# Side-chain swaps in an antibody Fv against a thiamine-binding protein domain

The starting design was an antibody Fv set against the loops and neighbouring strands and helices of a thiamine-binding protein domain-containing protein from TACK group archaea. All structures and outcomes below are model predictions, untested by experiment.

Target: MVHAEISIYPMGTQSTSASFYIAKSIEAIRGLEGVRHEITPMGTLLEARTLGEIFEAADMMCEAVHNLGVGRVEVVLKVDSRRDKAQSMDDKMGSVKKHLGQDI

Starting design: VH: EVKLLESGGGLVQPGGSLKLSCAASGFDIGRGLLNWVRQAPGKGLEWIGEIRALKSTTNYTPSLKDKFIISRDNAKNTLYLQMIKVRSEDTALYYCVRLSSDYWSLSSWGQGTLVTVSA VL: QAVVTQESALTTSPGETVTLTCRSSTGAVADGYYANWVQEKPDHLFTGLIGGRNYRIPGVPARFSGSLIGDKAALTITGAQTEDEAIYFCALIGPNYIVFGGGTKLTVL

The two are predicted to dock like this:
Amino acid sequence: MVHAEISIYPMGTQSTSASFYIAKSIEAIRGLEGVRHEITPMGTLLEARTLGEIFEAADMMCEAVHNLGVGRVEVVLKVDSRRDKAQSMDDKMGSVKKHLGQDI
Amino acid sequence: EVKLLESGGGLVQPGGSLKLSCAASGFDIGRGLLNWVRQAPGKGLEWIGEIRALKSTTNYTPSLKDKFIISRDNAKNTLYLQMIKVRSEDTALYYCVRLSSDYWSLSSWGQGTLVTVSA
Amino acid sequence: QAVVTQESALTTSPGETVTLTCRSSTGAVADGYYANWVQEKPDHLFTGLIGGRNYRIPGVPARFSGSLIGDKAALTITGAQTEDEAIYFCALIGPNYIVFGGGTKLTVL
């Protein structure tokens, strides 16, 4: 699996809270099979089978914000694409905890 | 409730072609991730291929790529499997299967449609 | 391409706990694949049981559970019932493919 964290910052639209535009971006991928998402306080976690699907999901999310009349959008996308070992988001946290437990 | 219903199976001669249908209800097939799977008599399950919601990309088992074409008609909410130049080894029950994004689950199976290839 | 290996057959009794396993030829299942479990009942009726990360698909009885045992995926039936007599397939969800195991025939006597 490929994992990402996306943060979307609509620019020049200070009359509405950012949460409205972020909610619309999430609606663009909700119910779309092939990408899983999880909302966090700092952004949106994404999971897909391939890099291309992560990029397509991000494109759809950004386009949803533009379609609301936003002329400029900043996107921060952090991607973890691992081909030597497949890993879930839960497996990543488990690996870190295991190494920390060895120091105790 | 998600339902999948396959149809279009039957008797076909070797070298012939056949188009199978899978009627979907309870979800939008255009946003779905759908698969074709078959089971030959007395055999296990074999994945044929998939069609993805994201840009309608298709993927196939490599040895089967030139034998099958997966497509869909979103207006009819229907998935298709085109079988090309069938052989006796293509005799099987053919299933459509939904892969849900809820933890990547094979959550919905059709009842299957039987294809018999007979000389 | 990966080969997925399962026990060919297992026998249990009503009320007993039984565990089926699923192994990949290409590495540890838990690290790589969202292993699924699927039940086949007569006549060729297929039902999804367990999705990735041991997710129990809605409507599946609580006696069915997924887990990881070493580098294998496992399906455990806690308190097996006579209606659980079936063939159980493991499926590994890869990037651009799905691979099924050969299936385990479970007999409940």

Numbering is sequential along each chain; H: and L: mark heavy and light chains, and unprefixed residues are the target's.

H:Arg31 hydrogen-bonded to the backbone of Ala28 and Arg30, while H:Leu54 rested on Leu32. Salt bridges joined H:Arg98 to Glu33, H:Glu50 to Arg49, H:Arg52 to Glu53 and L:Arg53 to Asp90. H:Trp104 lay across Met1, Gly34, Val35 and residues 47–49.

## 1. H:L54F, L:Y34D

This pair was predicted to be harmless, without improving on the start. In CDR-H2, the larger H:Phe54 kept leucine's contacts and added Gly34, Val35, Glu53 and Ala57. In CDR-L1, L:Asp34 lost tyrosine's hydrogen bond to Glu47 and most of its packing. The changes may have cancelled.

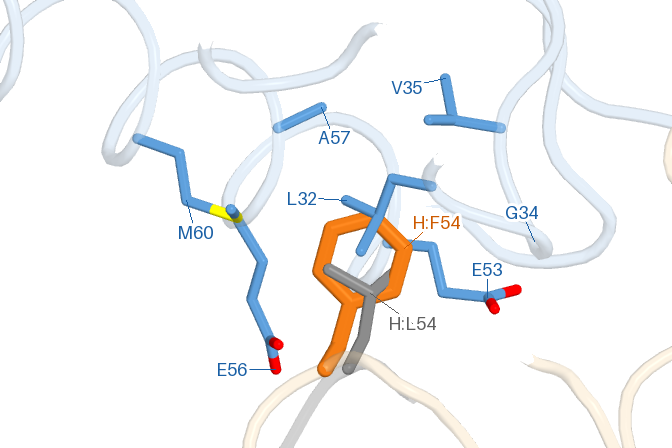
H:L54F near Leu32, Val35 and Glu56, with the old side chain gray, the new orange and target residues blue. Here and below, any dashes link polar atoms that lie close in one sampled model; the text counts only contacts that most of the models share.

## 2. H:R31A, H:L33F, L:A30S, L:D31N

The candidate underperformed the start in silico. No reliable pose emerged to explain why, although alanine in CDR-H1 could not have supplied the hydrogen bonds that H:Arg31's side chain made to the target backbone.

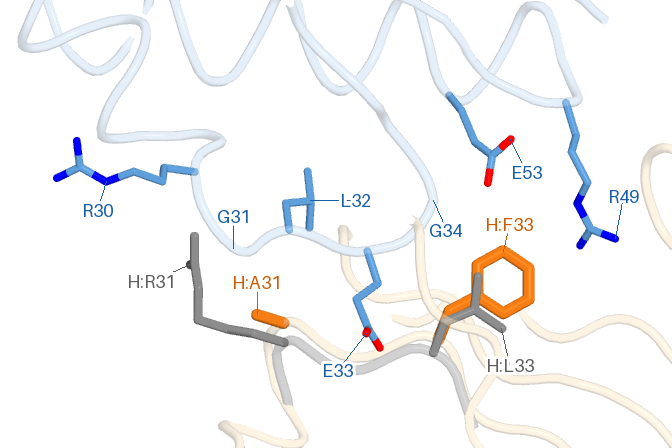
H:R31A and H:L33F beside target residues 30–34.

## 3. H:L54G, L:D31E, L:G32L, L:Y34R

The predicted effect was negative, and the candidate could not be placed with confidence. Glycine removed the side chain that had covered Leu32, Glu56 and Met60, but the three CDR-L1 swaps could equally have contributed.

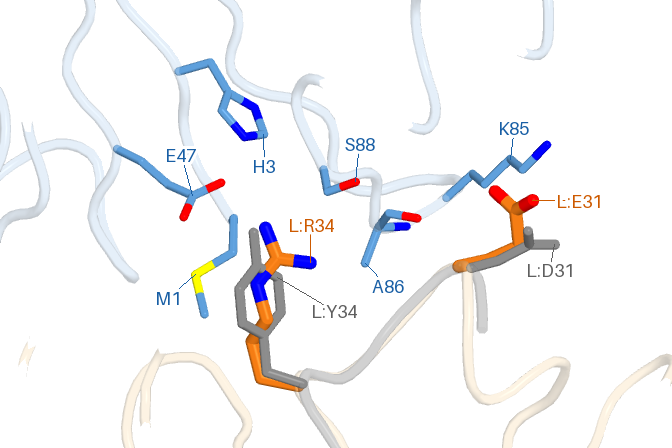
L:D31E and L:Y34R near Met1, Glu47 and Lys85, with the variant laid onto the earlier pose.

## 4. H:L33D, L:P95R

This candidate outperformed the start in silico and became the current lead. H:Asp33 still touched Glu33 and now hydrogen-bonded to the Gly34 backbone, plausibly because a carboxylate suits exposed loop amides better than leucine does. In CDR-L3, L:Arg95 kept the backbone bond to Arg49 but approached the like-charged Arg83.

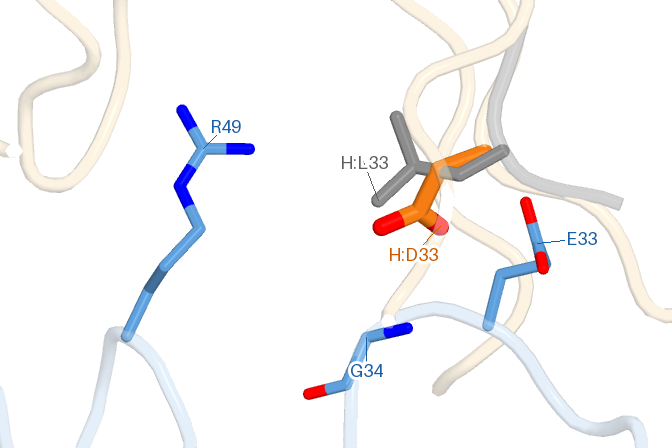
H:L33D with Glu33, Gly34 and Arg49.

## 5. L:G94R, L:I98Y

These CDR-L3 swaps were predicted to be harmful. L:Tyr98 gained a hydrogen bond to Arg49, but the backbone bond from L:Gly94 disappeared. A long cationic side chain may have been poorly accommodated beside the target's arginine.

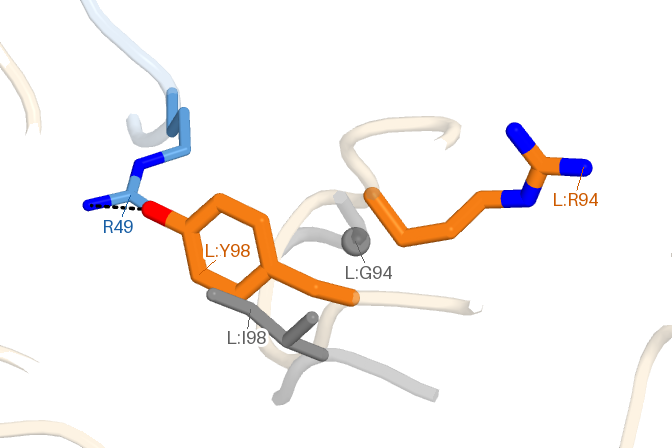
L:G94R and L:I98Y around Arg49.

## 6. H:L54I, L:Y55K

The predicted effect was positive, and both swaps entered the current lead. Branched H:Ile54 retained most of leucine's packing, apart from Val35, while nearby H:Lys55 gained a salt bridge to Glu56. In CDR-L2, neither tyrosine nor lysine touched the target consistently, so any benefit there was presumably indirect.

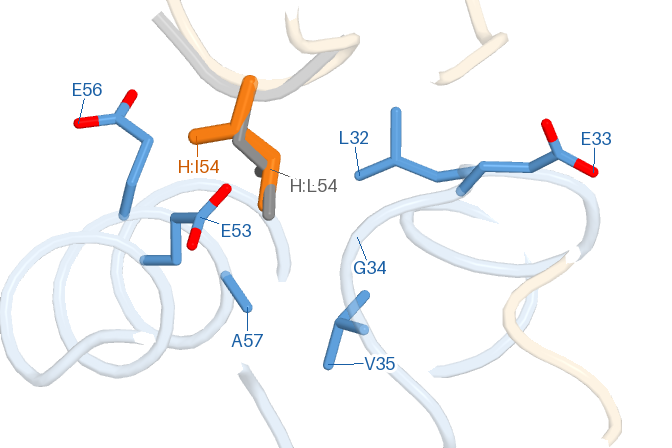
H:L54I among Leu32, Gly34, Glu53 and Glu56.

## 7. H:D102I, L:D31N

The candidate performed about level with the current lead in silico and was not adopted. H:Ile102, in CDR-H3, lost the backbone bond to Arg36, while neutral L:Asn31 settled against Asp84, where aspartate had only grazed the loop.

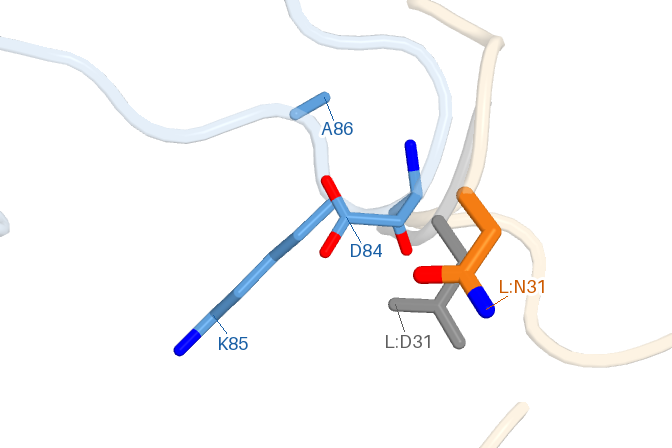
L:D31N beside Asp84, Lys85 and Ala86.

## 8. H:K55I, H:S101A

Together these were predicted to be harmful. H:Ile55 touched Gly52, Glu53 and Glu56 but could not form lysine's salt bridge. H:Ala101 lacked the hydroxyl that had bonded to the Val35 backbone, and H:Asp33 also lost its loop hydrogen bonds. Added packing apparently did not compensate.

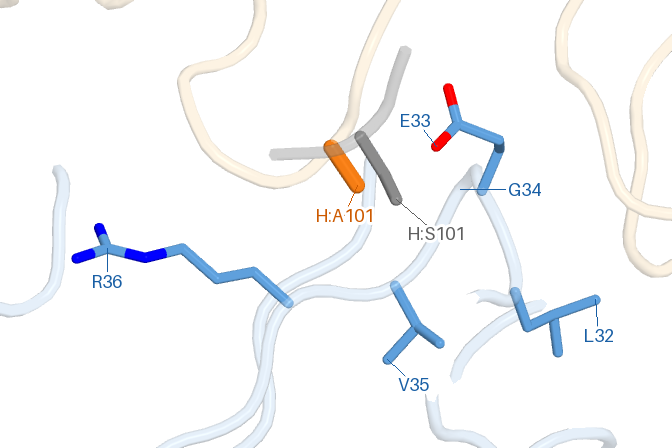
H:S101A alongside target residues 32–36.

## 9. H:R52N, H:S101R, L:D31Y, L:R95Y

This candidate underperformed by a wide margin in silico, with no dependable pose. Asparagine could not have reproduced the salt bridge from H:Arg52 to Glu53, and arginine added bulk where H:Ser101 had met the target backbone. Neither explanation was isolated.

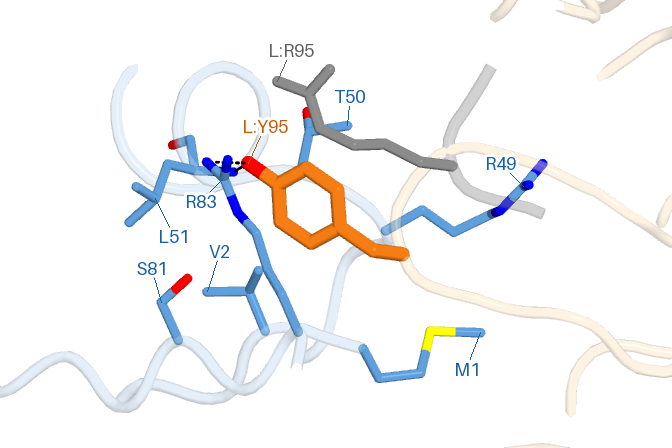
L:R95Y near Arg49, Thr50 and Arg83.

## 10. H:A53N, H:K55H, H:L99V, H:D102W

The combination had a negative predicted effect. H:Asn53 shifted contact from Glu33 to Glu56, while H:His55 lost the salt bridge there. In CDR-H3, shorter H:Val99 left Arg49 and H:Trp102 made no lasting contact. H:Asp33 also released Glu33 and Gly34, suggesting a looser hold on that loop.

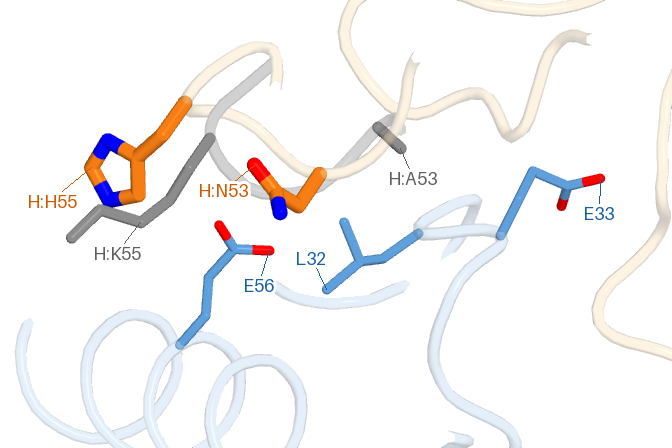
H:A53N and H:K55H with Leu32, Glu33 and Glu56.

## 11. H:E50T, H:R52F

These CDR-H2 swaps were predicted to be very harmful. H:Thr50 lost the salt bridge to Arg49, and H:Phe52 touched Arg49 but no longer paired with Glu53. Relieving the repulsion between two arginines apparently could not offset losing both charge pairs.

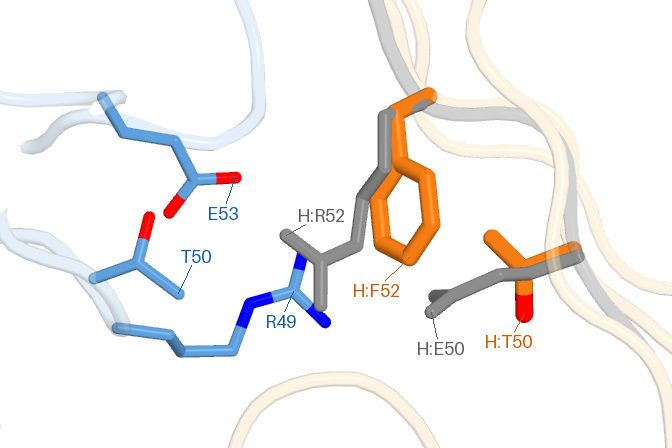
H:E50T and H:R52F facing Arg49, Thr50 and Glu53.

## 12. H:E50Q, H:K55F

The predicted effect was strongly negative. H:Gln50, similar in size to glutamate but uncharged, only brushed Arg49, and H:Phe55 lay against Glu56 without pairing. A new H:Asp33–Arg49 salt bridge did not rescue the candidate, suggesting that the original charges mattered.

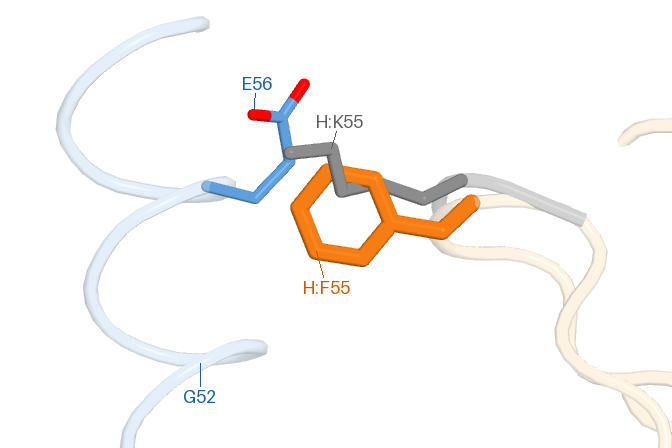
H:K55F beside Gly52 and Glu56.

## 13. H:R31Y, H:G32H

In silico, this CDR-H1 pair greatly underperformed the current lead. H:Tyr31 kept the Leu32 and Glu33 contacts but lost arginine's bonds to the Ala28 and Arg30 backbone, whose carbonyls at a helix end suit a cationic donor. Bulky H:His32 pressed against Glu33, possibly displacing H:Asp33, which lost its hold there.

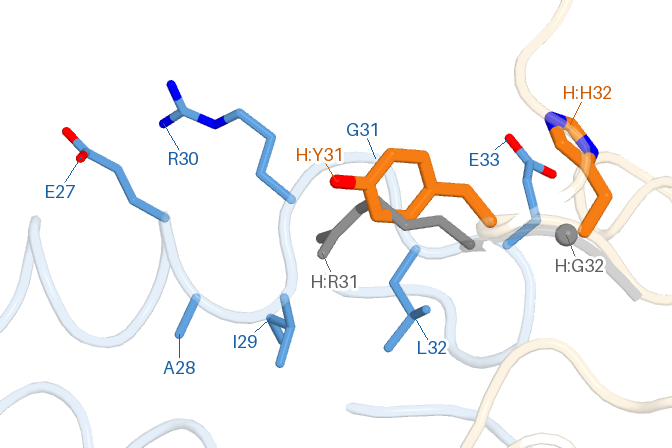
H:R31Y and H:G32H along target residues 27–33.

## 14. H:R31M, H:D33S, H:R52D, L:R95W

These swaps were predicted to be severely harmful, and the binding pose remained unresolved. Methionine lacked the hydrogen-bond donors of H:Arg31, and H:Asp52 put a negative charge where arginine had paired with Glu53; both were plausible causes.

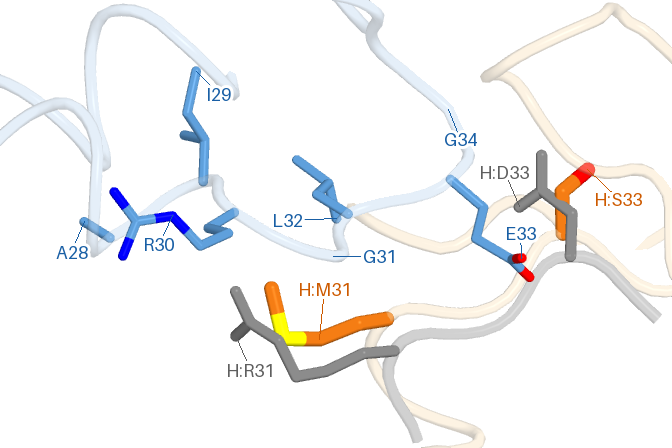
H:R31M and H:D33S beside target residues 28–34.

## 15. H:D33S, H:R52H

A large negative effect was predicted. H:Ser33 kept only the backbone bond to Glu33, losing the bond to Gly34. H:His52 reached Glu53 through a hydrogen bond, probably a weak substitute for arginine's salt bridge.

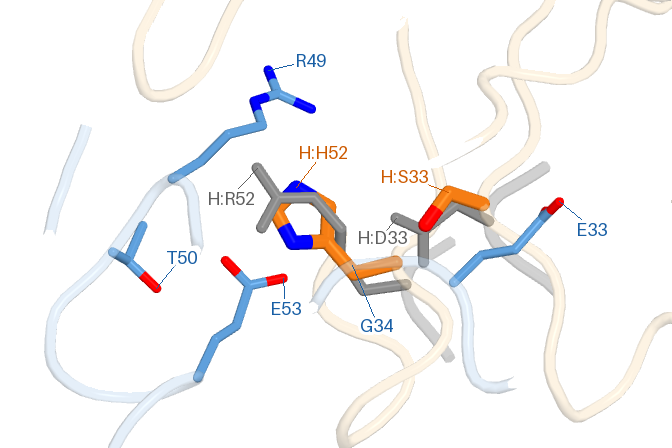
H:D33S and H:R52H near Glu33, Gly34, Arg49 and Glu53.

## 16. H:G32A, H:D102S, H:S105E, L:Y34L

This set was predicted to be helpful and became the current lead. H:Ala32 still only skimmed Glu33, H:Ser102 kept the backbone bond to Arg36, and H:Glu105 stayed off the target. L:Leu34 covered Met1 and Ala86 without tyrosine's bond to Glu47. H:Asp33 gained a salt bridge to Arg49 while keeping its loop bonds, but H:Lys55 lost its bridge. The contacts did not clearly explain the gain.

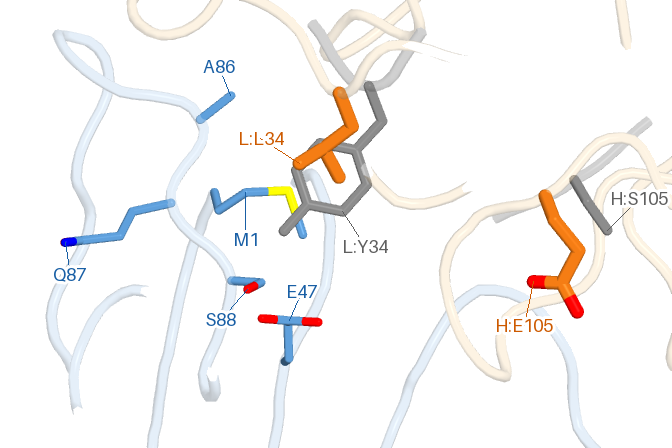
L:Y34L and H:S105E with Met1, Glu47 and Ala86.

## 17. H:D33R, H:A53P, H:I54A, L:I93S

The candidate underperformed heavily in silico. H:Arg33 paired with Glu53 but gave up Gly34 and Arg49, and H:Glu50 also lost Arg49. H:Pro53 touched Leu32, whereas small H:Ala54 retained only Glu56. L:Ser93 exchanged packing on Arg49 for a backbone bond. Lost charge pairing and thinner packing probably both counted.

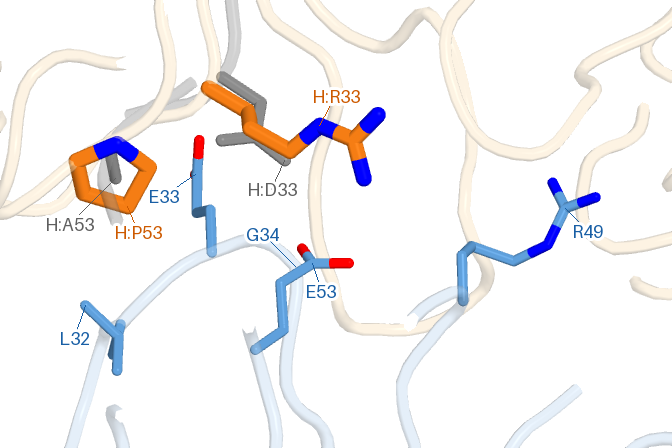
H:D33R and H:A53P near Leu32, Glu33, Arg49 and Glu53.

## 18. H:S101Y, H:W104E, L:R53I, L:G94D

The predicted effect was sharply negative. H:Glu104 made no sustained contact where tryptophan had spanned five residues and bonded to Glu47, probably a major loss. H:Tyr101 lost the bond to Gly34, and L:Ile53 gave up arginine's links to Ala86 and Asp91. L:Asp94 kept the backbone bond to Arg49.

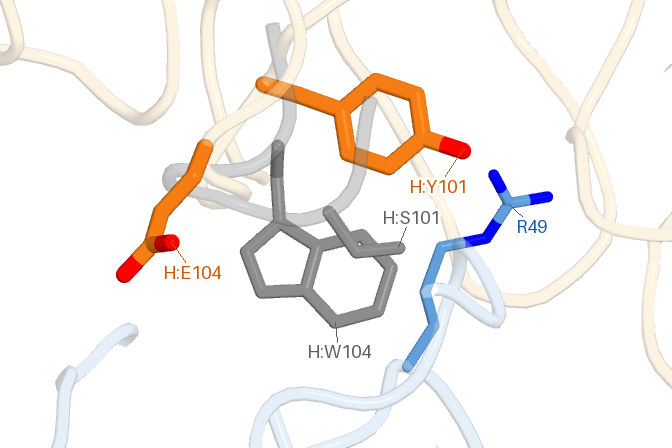
H:W104E and H:S101Y near Arg49, with the old binder laid onto the new pose.

## The final design and the target's preferences

Candidate 16 was the best overall, carrying H:G32A, H:L33D, H:L54I, H:D102S, H:S105E, L:Y34L, L:Y55K and L:P95R. It far outperformed the start in silico, with a moderately confident interface in which L:Lys55 now paired with Asp90.

Final design: VH: EVKLLESGGGLVQPGGSLKLSCAASGFDIGRADLNWVRQAPGKGLEWIGEIRAIKSTTNYTPSLKDKFIISRDNAKNTLYLQMIKVRSEDTALYYCVRLSSSYWELSSWGQGTLVTVSA VL: QAVVTQESALTTSPGETVTLTCRSSTGAVADGYLANWVQEKPDHLFTGLIGGRNKRIPGVPARFSGSLIGDKAALTITGAQTEDEAIYFCALIGRNYIVFGGGTKLTVL

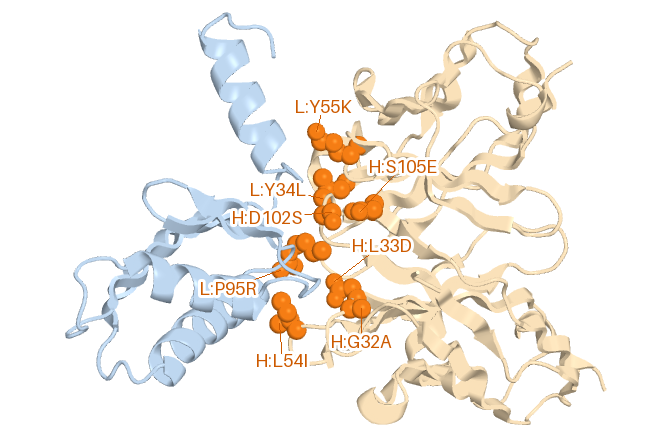
The final complex, with the target pale blue, the binder pale orange and side chains differing from the start as orange spheres.

Because swaps always came in groups, individual preferences remain inferences. Along the target's residues 28–36, the predictions favor polar groups that meet the backbone: arginine at H:31, aspartate at H:33 and serine at H:101, with H:Arg98 pairing with Glu33. They favor H:Glu50 opposite Arg49 and H:Arg52 opposite Glu53; every candidate replacing either fared far worse. Lysine appears preferred at H:55, near Glu56, and positive charges at L:53 and L:55 complement Asp91 and Asp90.

For packing, the predictions favor a substantial hydrophobic residue at H:54 over Leu32 and tryptophan at H:104 between Met1 and Arg49, while L:34 tolerates leucine. They argue against shrinking H:54 to alanine or glycine, adding bulk at H:32 or H:101, and trading the heavy chain's charge pairs or backbone hydrogen bonds for nonpolar contact.